Scientist: The target is a DUF2623 family protein from Enterobacteriaceae: MKNEFARGVMDGMKSQHPQEIAAFTDYRADYKRGFILGYCHQLERRYGEMALAAWKAGILTRRYGLDQALMREFFTDFRSERLVRSFNRGYQEAAALPAPGAAA

The starting antibody Fv, numbered sequentially along each chain, is: VH: QVQLQESGPGLVKPSETLSLTCAVSGYSISGKYWWGWIRQPPGKGLEWIGSIYHTGTAYYNPSLKSRVTISVDTSKNQFSLKLSSVTAADTAVYYCAGRYQDDYYFDNWGQGTLVTVSS VL: QSVLTQPPSVSAAPGQKVTISCSGSSSRLRYVFVSWYQQLPGTAPKLLIYDDDERPSGIPDRFSGSKSGTSATLGITGLQTGDEADYYCGTRYGNYKVVFGGGTKLEIK

Predicted complex (target, then binder):
């Protein structure tokens, strides 16, 4: 069996923008989680801002229909709750923001 | 526990270079701090000048970038500011300050030093 | 580019409460964390609030912070004459840009 999480991480690190949920129709949840984390790692490298990465991860977690608590664990930092707070804000804001396909 | 102290000339002539040093005590300058310079013209607000990491990586306010250099001297536990071609508009209280790692604030500030640009 | 806008001044009587706003012009304020500094006359700025709403040790709970969307707010209750100072909000975008608000003078009348 291939490691779908690791494959997702590798694909996310190469992606210039997040994929629409429709692109993941036949993908497993662990692939999607990996993709979010890889994409967010790339964002962090690109902008030098982990809070942006965590916030975007929260948005994508909700849009991909993934479990909030499970994904939030990846943003735990013993020095502060800052990244968890940004993740939760993104997750909350995704509910208020129109998805491109959903809102139209 | 981290303490910062500015030093340097309080009077600088127009067109010359303003030069200040910040001595860091109670903490190694090679720790995980971004070391910053912020200034405040009399009666006005705070203006970030720039920040430096102990590796020498520095970032500057775009409005000052052409005239500013910040350096670090790890052997003396100090960092410095040079601002070239000064005018009366550069008269201000100059603060050094420290921001830890990924924090969004400066947690330690020097007492500030007034630098007057006058002919 | 990104400017944090504060009212130039606010005033209130001792014992009252005030709020001081700090508004960003871009959506970037949504995902960063805002700090507040008190600057008493003739002194260096002192951290009052960090991470939008956290108080450092030694700061009384009559100082509070919040942030919603692109607007941050400092609240001060039980105003004392010693609270007369300039108040600044601040944040950073990445490691390459630090921004401060223009400052708000609090007068106790």
């Amino acid at each position: 069996m291939k490691n779908e999480f690791a494959r997702g991480v590798m694909d996310g690190m190469k992606s210039q923008h997040p994929q629409e949920i429709a692109a993941f129709t036949d993908y497993r949840a662990d692939y999607k989680r990996g993709f979010i984390l890889g994409y967010c790692h790339q964002l962090e490298r690109r902008y030098g801002e982990m809070a942006l990465a965590a916030w975007k991860a929260g948005i994508l977690t909700r849009r991909y229909g993934l479990d909030q608590a499970l994904m939030r664990e990846f943003f735990t930092d013993f020095r502060s709750e800052r990244l968890v707070r940004s993740f939760n804000r993104g997750y909350q804001e995704a509910a208020a923001l129109p998805a491109p396909g959903a809102a139209a | 526990q981290v303490q910062l102290q500015e030093s340097g000339p309080g009077l600088v002539k127009p067109s010359e270079t303003l030069s200040l040093t910040c001595a860091v005590s109670g903490y190694s300058i090679s720790g995980k701090y971004w070391w910053g310079w912020i200034r405040q013209p009399p009666g006005k607000g705070l203006e970030w000048i720039g920040s430096i990491y102990h590796t020498g990586t520095a970032y500057y306010n775009p409005s000052l970038k052409s005239r500013v250099t910040i350096s670090v001297d790890t052997s003396k536990n100090q960092f410095s500011l040079k601002l070239s071609s000064v005018t009366a508009a550069d008269t201000a209280v100059y603060y050094c300050a420290g921001r830890y790692q990924d924090d969004y604030y400066f947690d330690n500030w020097g007492q500030g030093t007034l630098v007057t640009v006058s002919s | 580019q990104s400017v944090l806008t504060q009212p130039p001044s606010v005033s209130a009587a001792p014992g009252q409460k005030v709020t001081i706003s700090c508004s960003g012009s871009s959506s970037r304020l949504r995902y960063v964390f805002v700090s507040w500094y008190q600057q008493l006359p003739g002194t260096a700025p002192k951290l009052l609030i960090y991470d939008d709403d956290e108080r450092p040790s030694g700061i009384p709970d009559r100082f509070s912070g919040s942030k919603s969307g692109t607007s941050a707010t400092l609240g001060i209750t039980g105003l004392q004459t010693g609270d007369e100072a300039d108040y600044y909000c601040g944040t950073r975008y990445g490691n390459y840009k630090v921004v401060f608000g223009g400052g708000t003078k609090l007068e106790i009348k």

All structures and outcomes here are computed predictions, untested by experiment.

What is the predicted effect on binding of heavy-chain Y104W with light-chain V32I?

Colleague: Negative, strongly so. Y104, in CDR-H3, hydrogen-bonds to target E49 and rests against target R82, while V32, in CDR-L1, only grazes target R89. The candidate has no reliable docking position. Tryptophan is bulkier than tyrosine and lacks its hydroxyl, which may matter, but either substitution could be responsible.

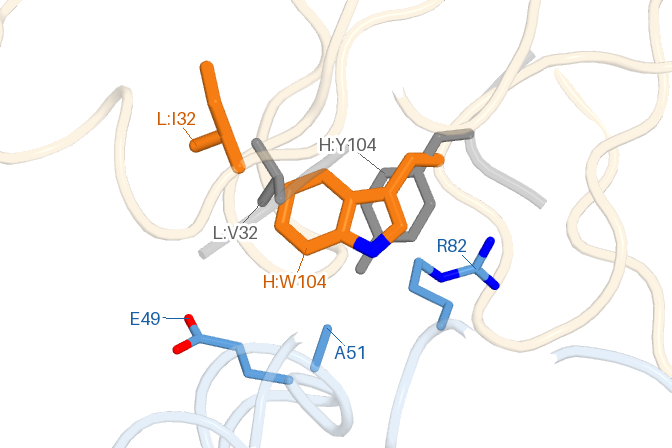
Heavy-chain Y104W and light-chain V32I near target E49, A51 and R82, with old side chains gray, new ones orange and target residues blue. Dashes in these pictures mark polar contacts in a single prediction; the text counts only contacts that most of the models share.

Scientist: Which way do heavy-chain Q101D and light-chain Y96N shift predicted affinity?

Colleague: Sharply downward. The candidate cannot be placed with confidence. Yet Q101, in CDR-H3, only brushes target R79, and Y96, in CDR-L3, only brushes target Y47, so the contacts don't explain the drop.

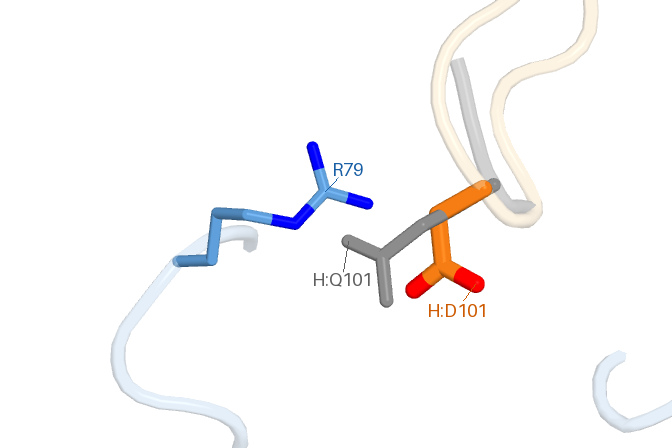
Heavy-chain Q101D with target R79.

Scientist: Does light-chain D53L retain, exceed or fall short of the parent sequence's predicted binding?

Colleague: It falls far short. D53, in CDR-L2, forms a salt bridge with target R85, and with leucine no dependable complex emerges. Leucine offers neither charge nor hydrogen bonding, so I infer that this arginine needs its acidic partner.

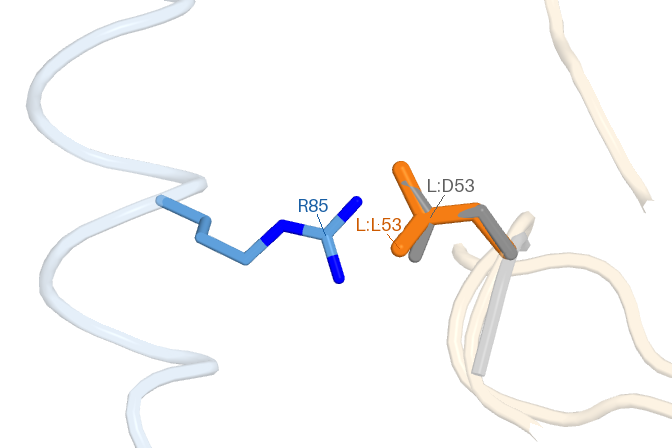
Light-chain D53L laid onto the parent sequence's pose, with target R85.

Scientist: Suppose I claim that light-chain Y31F with D53Y is a better binder. Do you agree?

Colleague: No, it is predicted to bind far worse, and its placement is uncertain. Y31, in CDR-L1, lies against target L52 and W55, a hydrophobic patch that phenylalanine could plausibly cover too. Losing the D53 salt bridge to target R85 again might be enough, though Y31F isn't cleared.

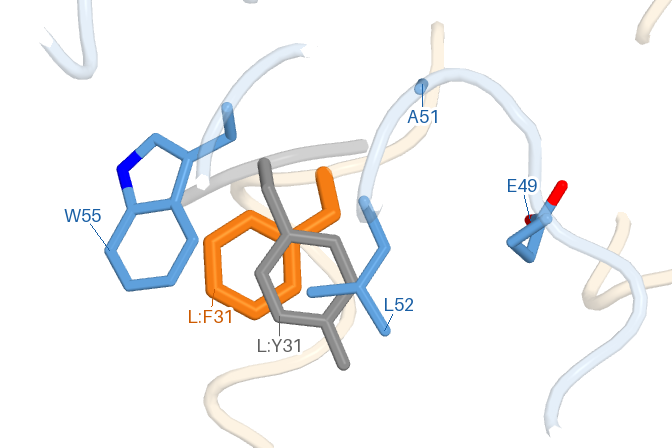
Light-chain Y31F with target E49, A51, L52 and W55.

Scientist: What does light-chain E54K do to predicted binding?

Colleague: It helps, and this becomes the parent sequence. E54, in CDR-L2, has only marginal contact with target R85, and lysine puts a like charge near that arginine, which would normally be unfavorable. Meanwhile light-chain Y31 gains packing against target A51. A small shift in the fit may outweigh the repulsion, but the local charges don't account for the gain.

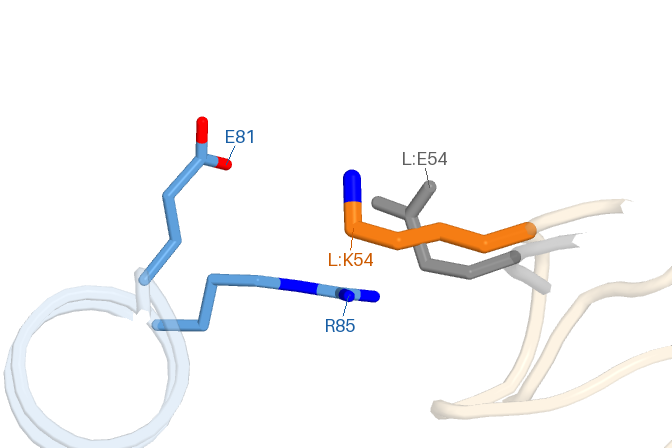
Light-chain E54K with target E81 and R85.

Scientist: Where does affinity go with light-chain R30M and F33E?

Colleague: Steeply down, in the prediction, with no trustworthy pose left. Both sit in CDR-L1. R30 leans on target W55 and pairs with target E93, a salt bridge methionine cannot make. F33 packs against target R82, R85 and R89. Glutamate complements their charge but lacks a flat face for arginines to lie on. Either loss could matter.

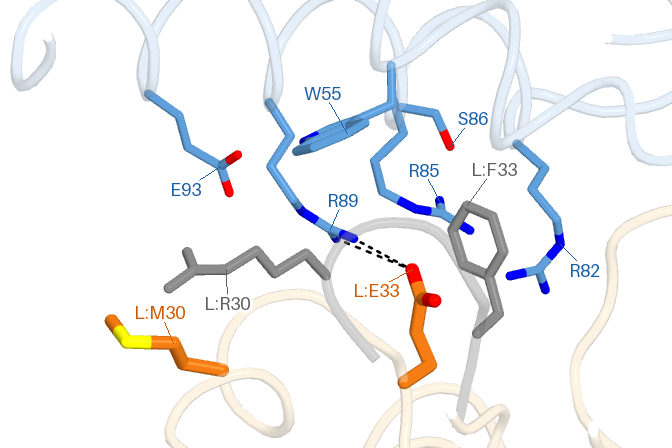
Light-chain F33E and R30M with target W55, R82, R85, R89 and E93.

Scientist: How does heavy-chain Q101D alone compare with the parent sequence?

Colleague: It retains about the same predicted binding, and isn't carried forward. Neither glutamine nor aspartate keeps a steady target contact here. That casts suspicion on light-chain Y96N, or the pairing, for the earlier drop, although the parent sequence has since changed.

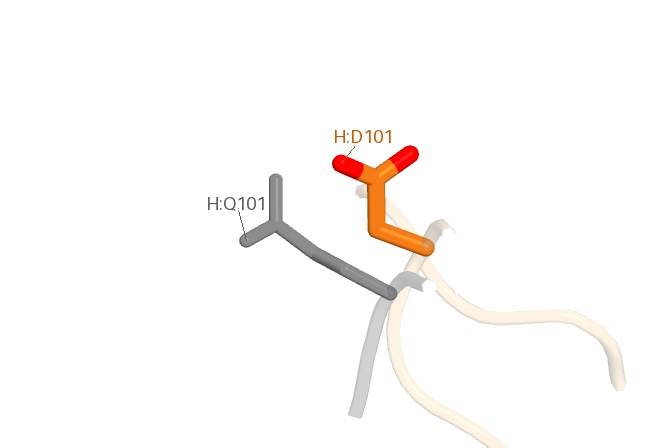
Heavy-chain Q101D, with no target residue close enough to be drawn.

Scientist: Agree or disagree: heavy-chain Y104I and Y105F with light-chain D52N and G94Q improve binding.

Colleague: Disagree; the prediction is far worse, without a credible docking position. Y104 hydrogen-bonds to target E49 and packs against it and R82, while Y105 only skims target R82. D52, in CDR-L2, forms salt bridges with target R85 and R89, which neutral asparagine cannot. G94, in CDR-L3, hydrogen-bonds to target E49 through its backbone, and a side chain might distort that loop. No single cause stands out.

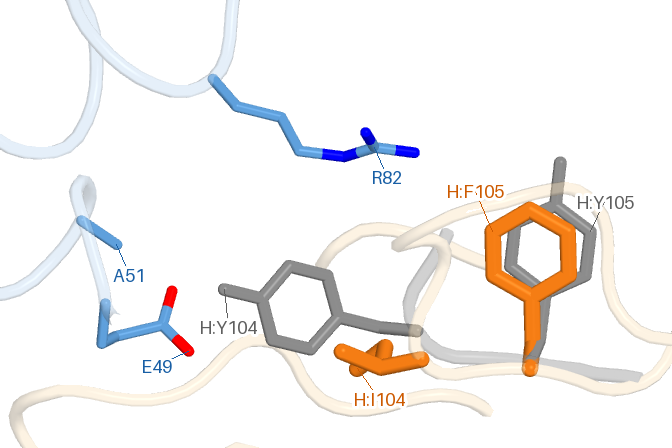
Heavy-chain Y104I and Y105F laid onto the parent sequence's pose, with target E49, A51 and R82.

Scientist: What is the effect of heavy-chain Y105D with light-chain R30K, F33W and D52W?

Colleague: Very negative, as modelled, and no firm pose remains. Y105 is peripheral, but the others are well engaged. Lysine keeps the charge of R30 without the flat guanidinium that suits target W55 and E93. Tryptophan at 33 may crowd the target arginines, and at 52 it removes the acid serving target R85 and R89. These possibilities can't be separated.

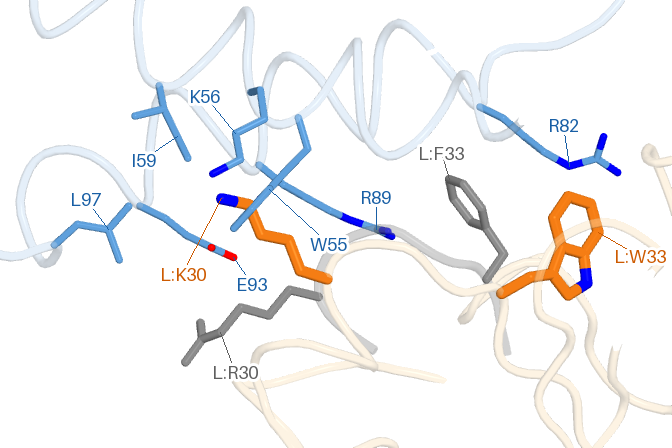
Light-chain F33W and R30K laid onto the parent sequence's pose, with target W55, R82, R89 and E93.

Scientist: In which direction do heavy-chain Y104L and light-chain V34L move affinity?

Colleague: It is expected to drop a long way, and the docking is unresolved. Leucine lacks the ring and hydroxyl that Y104 presents to target E49 and R82. V34 has no consistent target contact, so position 104 is the more direct suspect, but a larger residue at 34 could disturb the antibody's own packing.

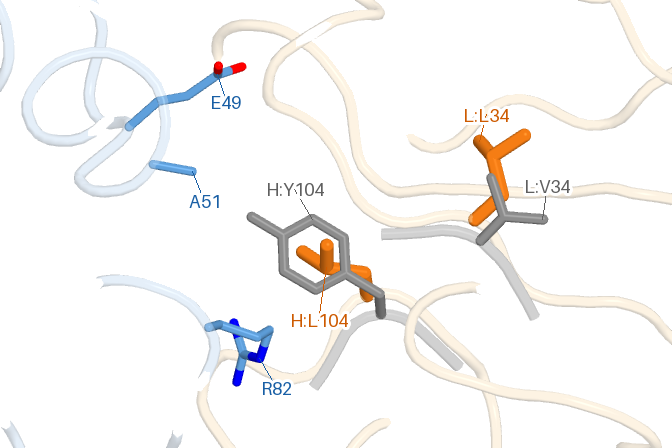
Heavy-chain Y104L and light-chain V34L with target E49, A51 and R82.

Scientist: Does heavy-chain W34Y with light-chain Y31W, V32A and Y96G retain, exceed or fall short of the parent sequence?

Colleague: It exceeds it in predicted binding, and all these substitutions carry forward. W31 keeps the tyrosine's packing on target A51, L52 and W55 and its backbone hydrogen bond to target S86, and also reaches target E49. Heavy-chain D102 gains a salt bridge to target R82. Position 32 still grazes target R89, while heavy-chain 34, in CDR-H1, and light-chain 96 have no steady target contact before or after. The broader ring is an appealing explanation, but it isn't isolated.

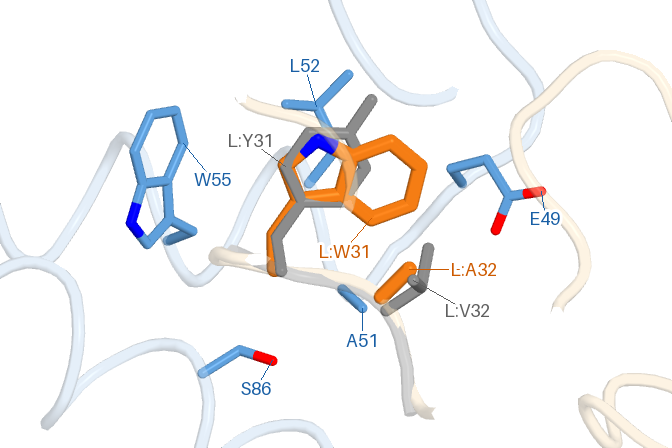
Light-chain Y31W and V32A with target E49, A51, L52, W55 and S86.

Scientist: Here is a claim: on this parent sequence, heavy-chain Q101D binds better.

Colleague: I disagree; it is predicted to be about equal, so glutamine stays. Either residue merely brushes target R79, and the added negative charge forms no salt bridge.

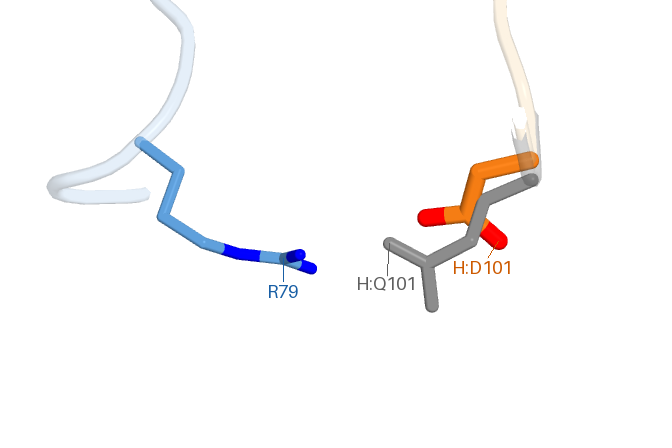
Heavy-chain Q101D beside target R79.

Scientist: How does light-chain F33D affect predicted binding?

Colleague: Badly. The drop is large, with no convincing complex. F33 packs against target R82, R85 and R89, and this time nothing else changes. I infer that these arginines want an aromatic surface here, for cation–pi and nonpolar contact, which a small acid cannot supply.

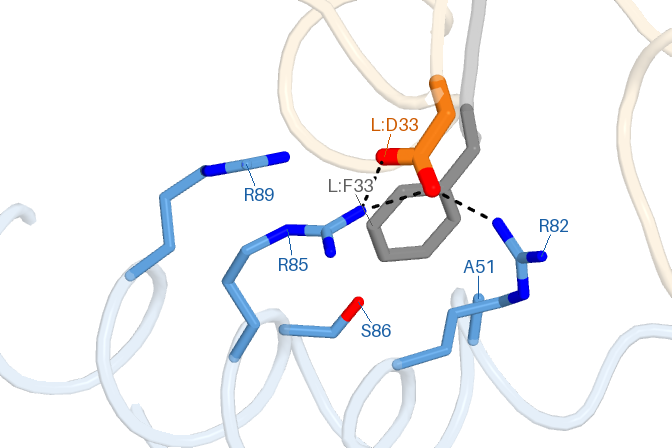
Light-chain F33D with target R82, R85, S86 and R89.

Scientist: Which way does affinity shift with light-chain W31N and G94V?

Colleague: Far downward by prediction, and the candidate has no settled placement. Asparagine is small and polar, a poor substitute for the ring covering target E49, A51, L52 and W55. Branched valine could strain the backbone through which G94 bonds to target E49. Either or both may be responsible.

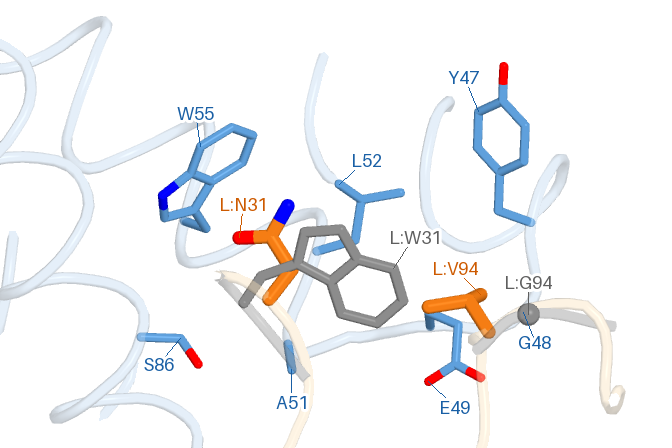
Light-chain W31N and G94V laid onto the parent sequence's pose, with target E49, A51, L52 and W55.

Scientist: How does heavy-chain Q101D with light-chain Y93K measure against the parent sequence?

Colleague: It exceeds it in the prediction, and the pair carries forward. Position 101 loses its faint touch on target R79. Position 93, in CDR-L3, only grazes target E49 before and after, while light-chain A32 gains a backbone hydrogen bond to target R89. Since Q101D alone is neutral on the same parent sequence, the gain points to Y93K or the combination. Lysine may feel the charge of target E49, though no salt bridge appears.

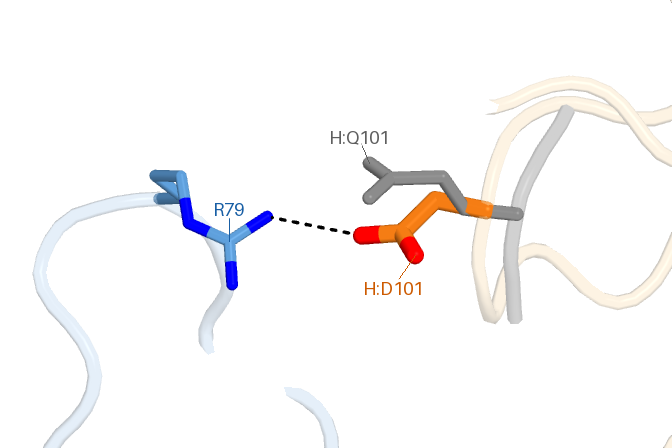
Heavy-chain Q101D with target R79.

Scientist: Would you agree that light-chain F33Y is a better binder?

Colleague: No, it is predicted to bind worse. Tyrosine keeps the packing on target R82, R85 and R89, and adds hydrogen bonds to target S86 and to the backbone of target R82 and S86. But the light-chain A32 bond to target R89 disappears. Accommodating the hydroxyl may shift the loop at a cost the new bonds don't repay.

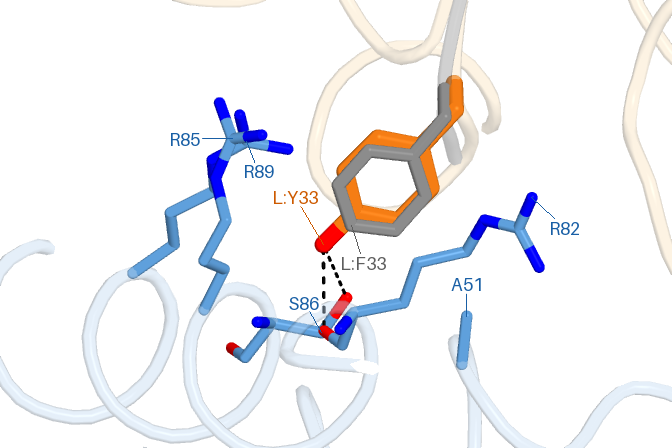
Light-chain F33Y with target R82, R85, S86 and R89.

Scientist: And the predicted effect of heavy-chain Y104F?

Colleague: Negative. Both rings pack against target R82, and in this parent sequence the tyrosine no longer shows its hydrogen bond to target E49. The hydroxyl seems to matter, but the contacts don't reveal why.

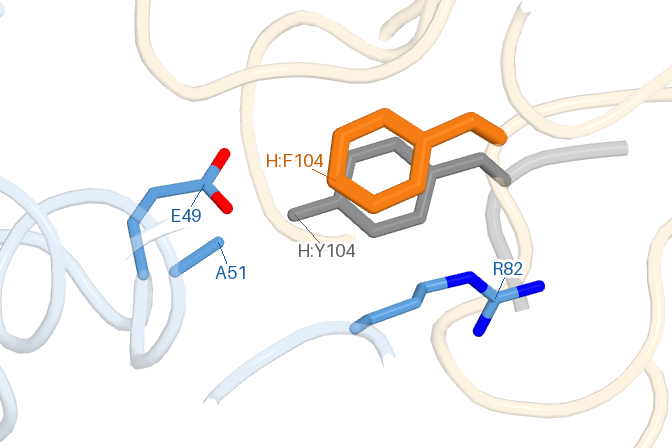
Heavy-chain Y104F with target E49, A51 and R82.

Scientist: Which design is best overall?

Colleague: The one with heavy-chain W34Y and Q101D and light-chain Y31W, V32A, E54K, Y93K and Y96G. It is predicted to bind far better than the start, with a confidently modelled interface: VH: QVQLQESGPGLVKPSETLSLTCAVSGYSISGKYYWGWIRQPPGKGLEWIGSIYHTGTAYYNPSLKSRVTISVDTSKNQFSLKLSSVTAADTAVYYCAGRYDDDYYFDNWGQGTLVTVSS VL: QSVLTQPPSVSAAPGQKVTISCSGSSSRLRWAFVSWYQQLPGTAPKLLIYDDDKRPSGIPDRFSGSKSGTSATLGITGLQTGDEADYYCGTRKGNGKVVFGGGTKLEIK

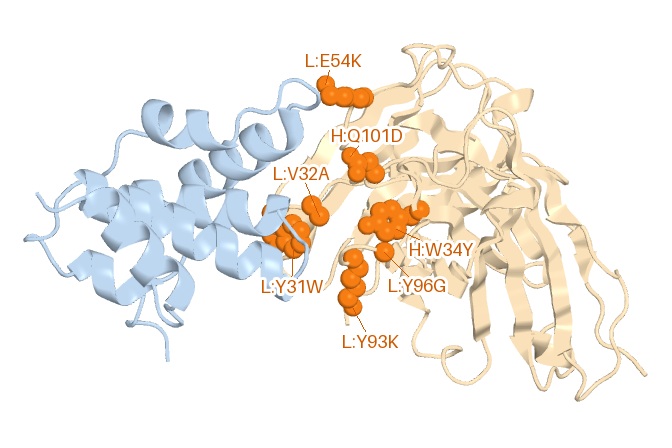
The whole final complex, with the target pale blue, the binder pale orange and side chains that differ from the start as orange spheres.

Scientist: So what does this target want from a binder?

Colleague: The predictions favor acids and aromatic rings around its arginines. Heavy-chain D102 and D103 and light-chain D51 pair with target R82, light-chain D53 with target R85, and light-chain D52 with target R89. Phenylalanine suits light-chain 33, against those same arginines, and tyrosine suits heavy-chain 104, against target R82.

They also favor a large aromatic at light-chain 31, over target A51, L52 and W55, and arginines facing the target's acids: light-chain R30 at E93, and light-chain R28 and R92 at E49. Light-chain A32 and G94 contribute through their backbones, and the lysines at light-chain 54 and 93 accompany gains the contacts don't fully explain.

The clearest things to avoid are removing the light-chain D53 charge, putting an acid or a hydroxyl at light-chain 33, and stripping the hydroxyl from heavy-chain Y104. Substitutions at light-chain 30, 52 and 94 also warrant caution, though their poor predictions all come in combination with others.